Target, the biopolymer transport protein ExbD from Pseudomonadota (possibly a single domain): MTPQPPMPDPVKNKVGVDADGVIRWNGAAIDRLTLRQYLAASLRMPVEPELQFQPDAAARYLAVDEVLADIRRSGVTKLGFVGNERYRDF

Starting binder, a nanobody (VHH): QVQLQESGGGLVQAGGSLRLSCAASGRTSSLRFMGWFRQAPGKEREFVATVAVRFGIAVYADFVKGRFTLSRDNAKNMVYLQMNSLKPEDTAVYYCGASESYRNPKNPRYYDYWGQGTQVTVSS

Predicted complex (target, then binder):
Amino acid sequence: MTPQPPMPDPVKNKVGVDADGVIRWNGAAIDRLTLRQYLAASLRMPVEPELQFQPDAAARYLAVDEVLADIRRSGVTKLGFVGNERYRDF
Amino acid sequence: QVQLQESGGGLVQAGGSLRLSCAASGRTSSLRFMGWFRQAPGKEREFVATVAVRFGIAVYADFVKGRFTLSRDNAKNMVYLQMNSLKPEDTAVYYCGASESYRNPKNPRYYDYWGQGTQVTVSS
Repeated sequence: MTPQPPMPDPVKNKVGVDADGVIRWNGAAIDRLTLRQYLAASLRMPVEPELQFQPDAAARYLAVDEVLADIRRSGVTKLGFVGNERYRDF
Repeated sequence: QVQLQESGGGLVQAGGSLRLSCAASGRTSSLRFMGWFRQAPGKEREFVATVAVRFGIAVYADFVKGRFTLSRDNAKNMVYLQMNSLKPEDTAVYYCGASESYRNPKNPRYYDYWGQGTQVTVSS
């Protein structure tokens, strides 16, 4: 039995890129195909959920750029970068 | 090294509009964010809006509420802030900032370059 991929949360989701270039959606490691599927699913919801983008401080800029490119192409409109004051946790 | 030059500030009555401009020159290919912060007397520098310059993705402070629009001319390394429905509480010195990092773009501590600022005064 293959696990079902997690669905986007209907209210708020978080996408990140860790130091090794792994994309994380709400903490779960995903690939770029899955990222694009989650972005598309978010747009099909009755109310577009918020999407927070928080790359790791050590994430390579190419990996971050690729994720941002996918986000831009998707057409999501409720994109935020992390707005809390906790950046120094790195 | 990057230099930033703001323009477009001034005095305007409440409900009015202003358009701020920021020109970036120098080694701009390393920039990741360009944006606007503001500082009223006796207050901390406050995030207004920023754009991920490689992708045109803009983010806004909550207090903006659609009154301000950030745009960018990619070919000229220009960032613009269209400010509509201005209120007296928008009175501040507005600073253009630029960051070489994808760190928290709402935190002024992670901006590497700053302009001299342009005064915006909104009278009642």

The site on ExbD combines a helical face, running from Tyr61 through Asp65 and Leu68 to Arg72, with loops around Ala57 and Phe81. Numbering is sequential along each chain and follows no antibody scheme. Everything said here about structures and binding comes from computational prediction rather than measurement. Each mutant is made from the running best, initially the starting nanobody, and compared with it.

E100Q changes a CDR3 glutamate that forms a backbone hydrogen bond with target Tyr61. Predicted binding is about the same, and the mutation is not kept. Gln100 makes the same bond, which suggests that the negative charge matters little here.

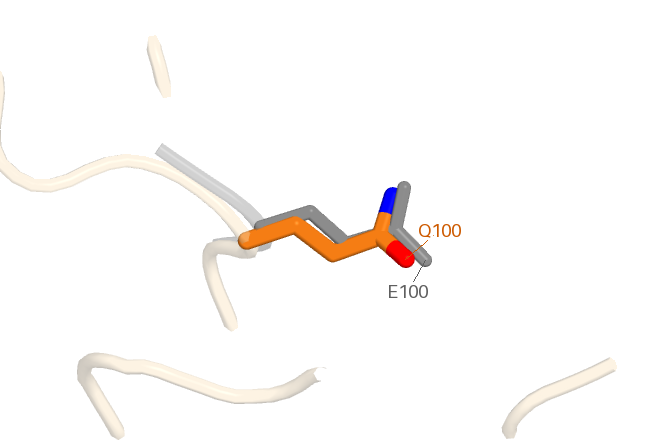
E100Q, with the old side chain gray and the new one orange; target residues, blue in other close-ups, are too distant to appear. Throughout, dashed lines are the polar contacts of just the one model drawn; only those that persist from model to model count as bonds in the text.

F33Y/Y110F adds a hydroxyl to CDR1 Phe33, which rests against target Phe81, and removes one from CDR3 Tyr110, which has no lasting target contact. The pair leaves predicted binding essentially unchanged and is set aside. The nanobody shifts, but Tyr33 still meets Phe81, so either ring seems to serve.

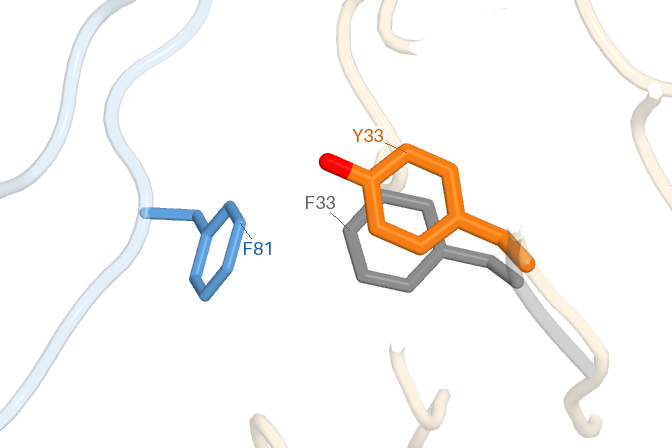
F33Y beside target Phe81.

R32N/R103F replaces two binder arginines: Arg32 in CDR1 lies against target Tyr61, and Arg103 in CDR3 against target Ala57. This mutant is predicted to bind more weakly and is dropped. It cannot be placed reliably on ExbD, so there are no contacts to show which mutation is responsible.

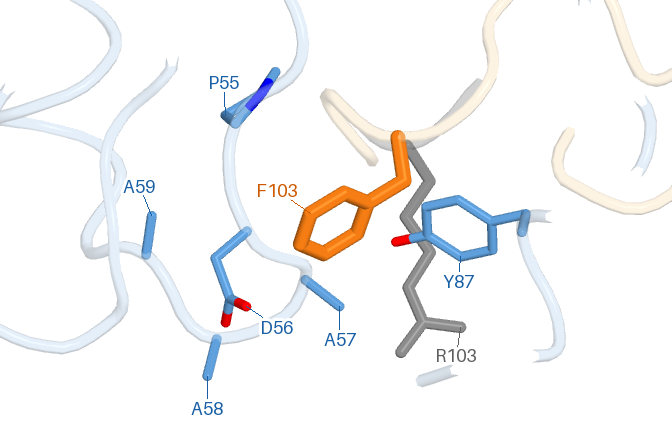
R103F laid onto the earlier pose, with target Pro55 to Ala59 and Tyr87.

In F33M/R54N, the binder gives up its ring against target Phe81 and the CDR2 arginine that forms a salt bridge with target Asp65. Weaker binding is predicted, with no dependable pose, and neither mutation is kept. Asparagine is short and neutral, and methionine lacks a flat aromatic face, so either could contribute.

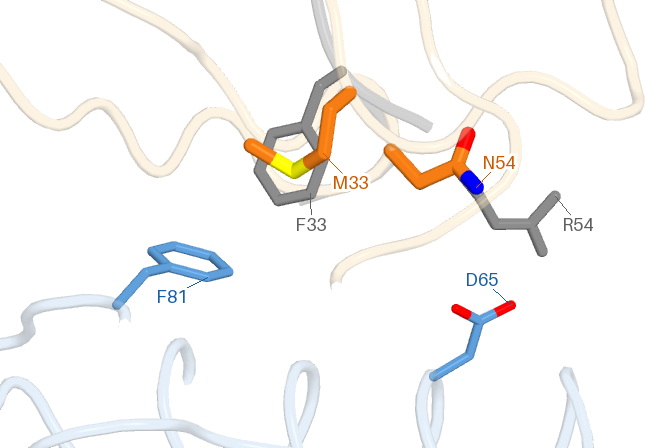
F33M/R54N with target Asp65 and Phe81.

R32M/F55W alters the arginine next to target Tyr61 and enlarges CDR2 Phe55, which lies across target Asp65, Leu68 and Ala69 and has a backbone hydrogen bond to Arg72. The mutant is predicted to bind more weakly and is discarded. Its placement is uncertain. Tryptophan may be too bulky against the helix, though its effect cannot be separated from that of Met32.

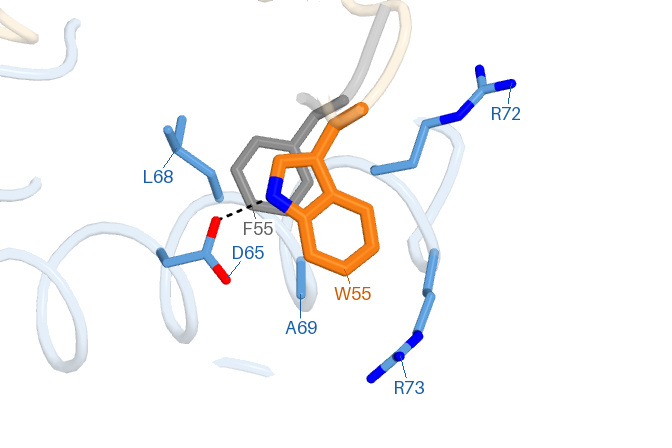
F55W with target Asp65, Leu68, Ala69, Arg72 and Arg73.

R103L puts a hydrophobic side chain in place of the arginine touching target Ala57. Predicted binding hardly moves, and the running best stands. Leu103 touches target Pro55 as well as Ala57, so a positive charge appears unnecessary against this loop.

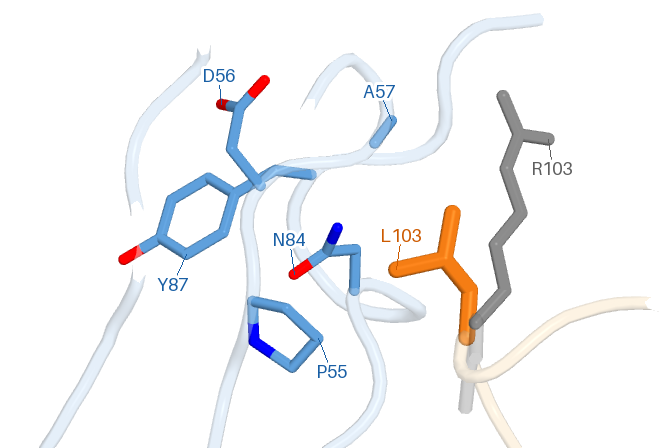
R103L among target Pro55, Asp56, Ala57, Asn84 and Tyr87.

F33W/V59Y enlarges two binder residues that both contact target Phe81, Phe33 and the CDR2 residue Val59. The prediction is for weaker binding, so the pair is rejected. No convincing pose emerges. Larger side chains may crowd the space around Phe81, although neither is tested alone.

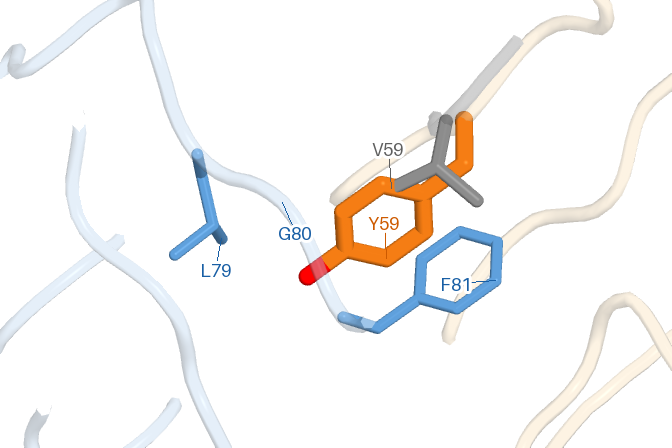
V59Y beside target Leu79, Gly80 and Phe81.

Y102D/Y110F changes the noncontacting Tyr110 along with CDR3 Tyr102, which sits against target Val64, Asp65 and Leu68 and hydrogen-bonds to Asp65. This mutant is predicted to bind more weakly, has no reliable pose and is dropped. Asp102 is the likelier cause, since Y110F is tolerated in the earlier pair, and aspartate would replace a well-seated ring with a negative charge near Asp65.

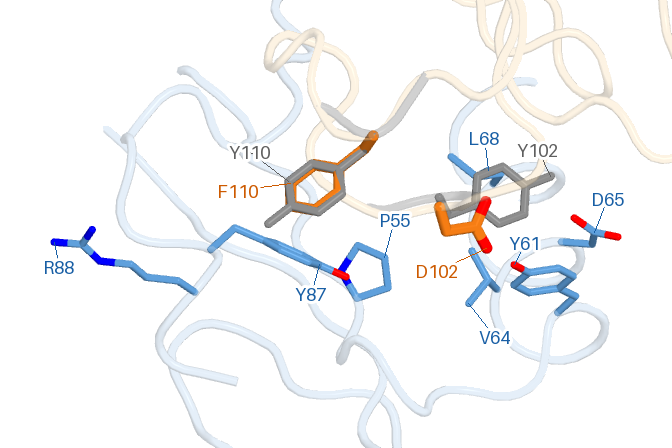
Y102D/Y110F laid onto the earlier pose, with target residues including Tyr61, Val64, Asp65, Leu68 and Tyr87.

F55L/R103S shrinks both the binder's Phe55, on the target helix, and its Arg103, beside target Ala57. Modelled binding weakens, and the mutations are not retained. With the pose unresolved, one possible reading is that leucine covers the helix less well than a flat ring, but the small serine may also cost packing.

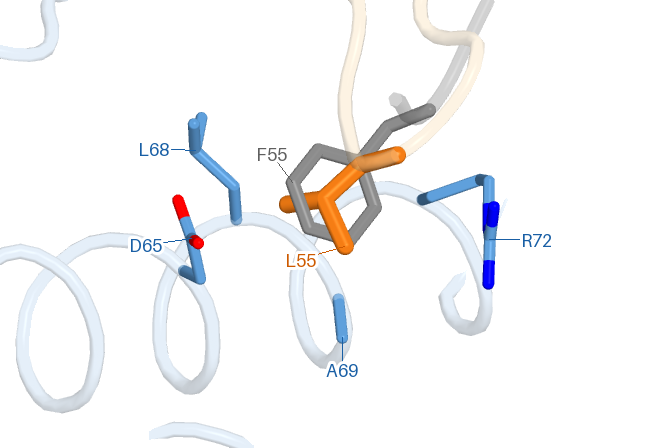
F55L with target Asp65, Leu68, Ala69 and Arg72.

R103K exchanges the arginine against target Ala57 for another long, positive residue. There is no appreciable change in predicted binding, and arginine stays. Lys103 still reaches Ala57, while binder Arg32 loses touch with target Tyr61, which suggests that this latter contact is dispensable.

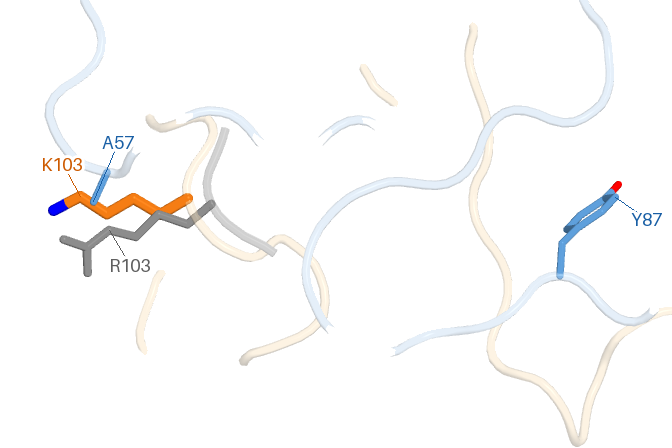
R103K near target Ala57 and Tyr87.

Y110S removes the ring of binder Tyr110, which has no consistent partner on ExbD. The mutant is predicted to bind about as tightly as the running best and is not adopted. Ser110 also lacks a steady contact. Elsewhere, binder Lys106 gains a hydrogen bond to the backbone of target Phe81, and binder Arg32 again leaves target Tyr61.

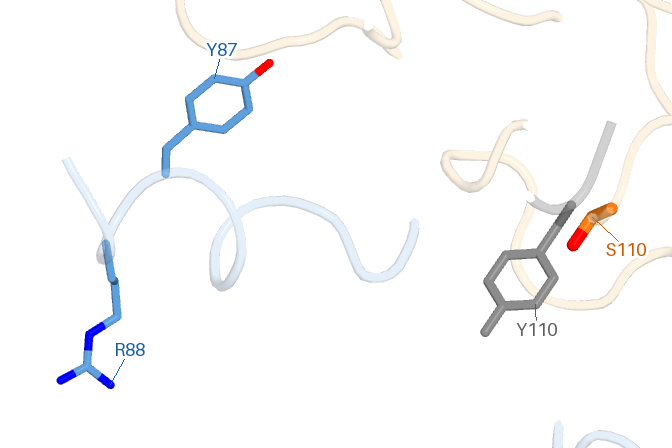
Y110S with target Tyr87 and Arg88.

R103Y brings a hydroxyl-bearing ring to the position where arginine meets target Ala57. This mutant is predicted to bind more tightly and becomes the running best. Tyr103 touches the same alanine and the nanobody shifts. The ring may suit the loop's shape, but the contacts alone do not explain the gain.

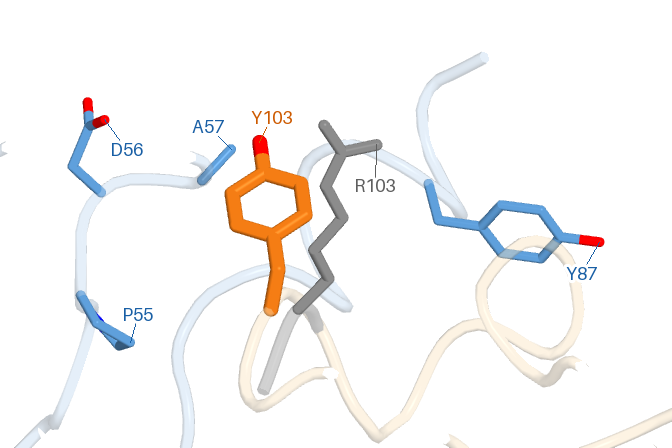
R103Y beside target Pro55, Asp56, Ala57 and Tyr87.

G56W/K106G adds bulk at CDR2 Gly56, which has no stable contact, and strips the side chain from CDR3 Lys106, which now grazes target Phe81 and Asn84. Tighter binding is predicted, and both mutations join R103Y in the running best. Trp56 only brushes target Arg72, and Gly106 skims Gly83 and Asn84. The pose moves, bringing framework Phe47 against target Asn84, so the benefit may come from reseating the nanobody. Neither mutation can be credited alone.

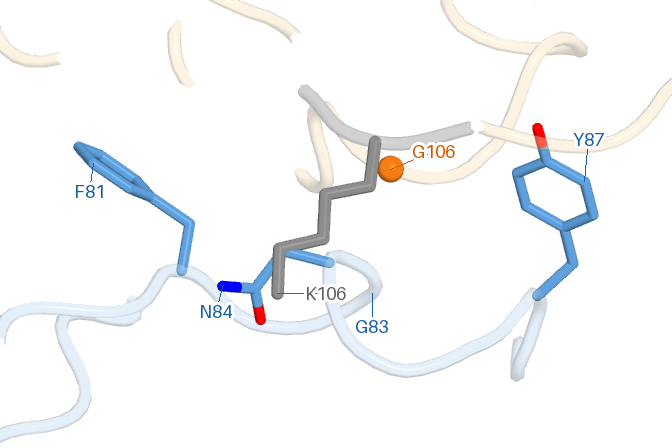
K106G with target Phe81, Gly83, Asn84 and Tyr87.

R54Y replaces the binder arginine that lies against target Asp65 and forms a salt bridge with it. The mutant is predicted to bind far more weakly, so Arg54 stays. No trustworthy pose remains. Because this is a single mutation, it points to the importance of the charge pair, which neutral tyrosine cannot reproduce.

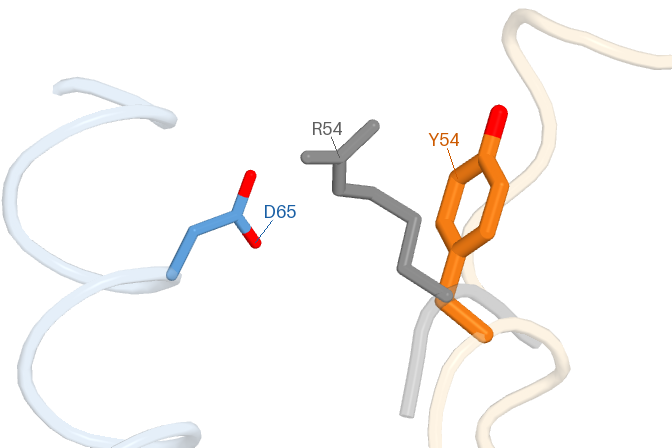
R54Y next to target Asp65.

A52V/P105G enlarges CDR2 Ala52, which makes no regular contact, and removes the CDR3 proline resting on target Phe81. This pair is predicted to bind far more tightly and is carried forward. In the shifted pose, Val52 reaches target Leu68, Gly105 only grazes Phe81, and binder Phe55 gains packing against target Arg72. Framework Asp62 also comes near target Glu50, a potentially repulsive pairing. Added hydrophobic contact and a more flexible CDR3 may both help, in unknown proportions.

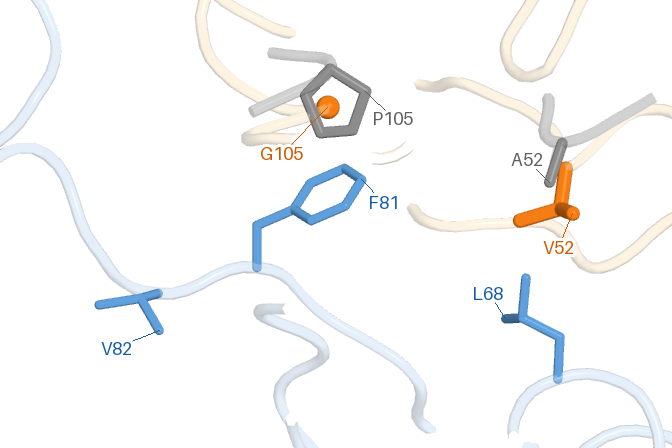
A52V/P105G with target Leu68, Phe81 and Val82.

R32P/S101F changes two binder neighbours of target Tyr61: Arg32 leans on it, and CDR3 Ser101 touches it lightly. Predicted binding is much weaker, and the mutant, which has no settled pose, is discarded. Proline could distort CDR1, or phenylalanine could crowd Tyr61.

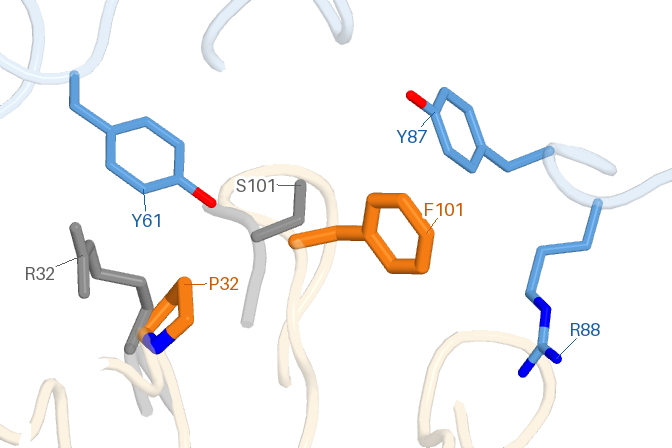
R32P/S101F with target Tyr61, Tyr87 and Arg88.

R54Y/F55Y replaces the salt-bridge partner of target Asp65 and adds a hydroxyl to binder Phe55, which now spans target Asp65, Leu68, Ala69 and Arg72. The result is predicted to bind far more weakly and is not kept. Tyr54 finds no lasting contact. Tyr55 hydrogen-bonds to the side chain and backbone of Asp65 and retains the backbone bond to Arg72, but no longer packs against that arginine. The new bonds apparently cannot make up for the salt bridge.

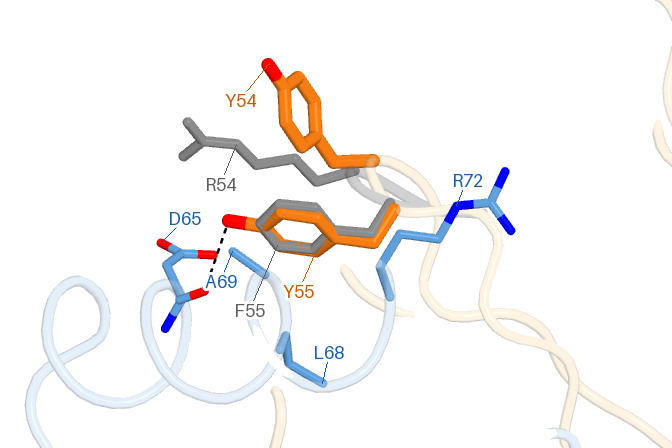
R54Y/F55Y with target Asp65, Leu68, Ala69 and Arg72.

V52E/Y103W introduces a charge where binder Val52 meets target Leu68, and enlarges binder Tyr103, now against target Asp56 and Ala57. Much weaker binding is predicted, without a credible pose, and the running best is unchanged. Burying glutamate against leucine would probably be costly, though tryptophan may also fit poorly.

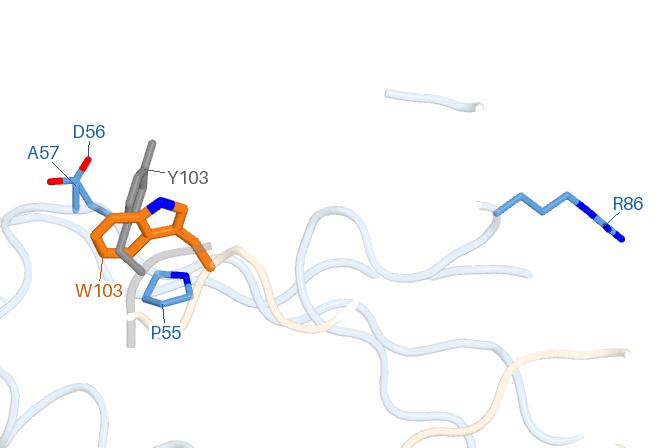
Y103W near target Pro55, Asp56, Ala57 and Arg86.

The best design overall carries A52V/G56W/R103Y/P105G/K106G. It has a confidently modelled interface and is predicted to bind far more tightly than the starting nanobody.

Final sequence: QVQLQESGGGLVQAGGSLRLSCAASGRTSSLRFMGWFRQAPGKEREFVATVVVRFWIAVYADFVKGRFTLSRDNAKNMVYLQMNSLKPEDTAVYYCGASESYYNGGNPRYYDYWGQGTQVTVSS

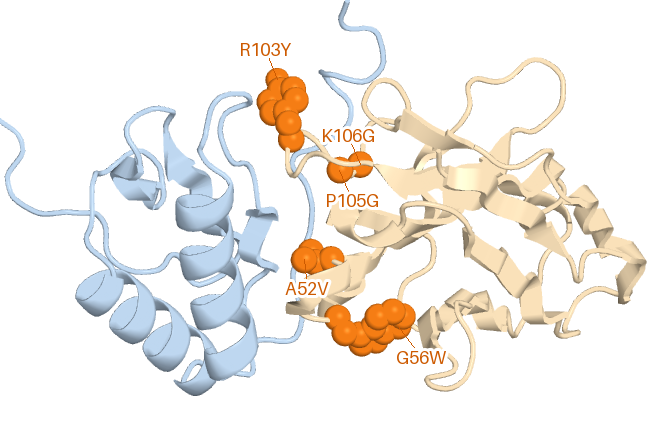
The final complex, with ExbD pale blue, the nanobody pale orange and side chains that differ from the start as orange spheres.

Against the ExbD helix, the predictions favor a positive charge surrounded by hydrophobic packing. Binder Arg54 pairs with target Asp65, and binder Tyr102 hydrogen-bonds to that aspartate while covering Tyr61, Val64 and Leu68. The binder's Val52, Phe55 and Ile57 add nonpolar surface around Leu68, with the latter two extending to Arg72. Target Phe81 centres a second patch, met by binder Phe33, Phe47, Thr50 and Val59, where a phenylalanine-sized ring at 33 appears sufficient. Beside target Asp56 and Ala57, tyrosine is favored at binder position 103, while arginine, lysine and leucine are tolerated. Glycines at 105 and 106 are favored in combination with Val52 and Trp56, respectively.

The clearest thing to avoid is losing the binder's Arg54. Paired mutations also argue, less directly, against acidic residues at binder positions 52 and 102, extra bulk at 33 and 59 together, and replacing Phe55. Every mutant that replaces Arg32 is also predicted to bind more weakly, but each carries a second mutation, and its contact with target Tyr61 can lapse without evident cost, so its role remains open.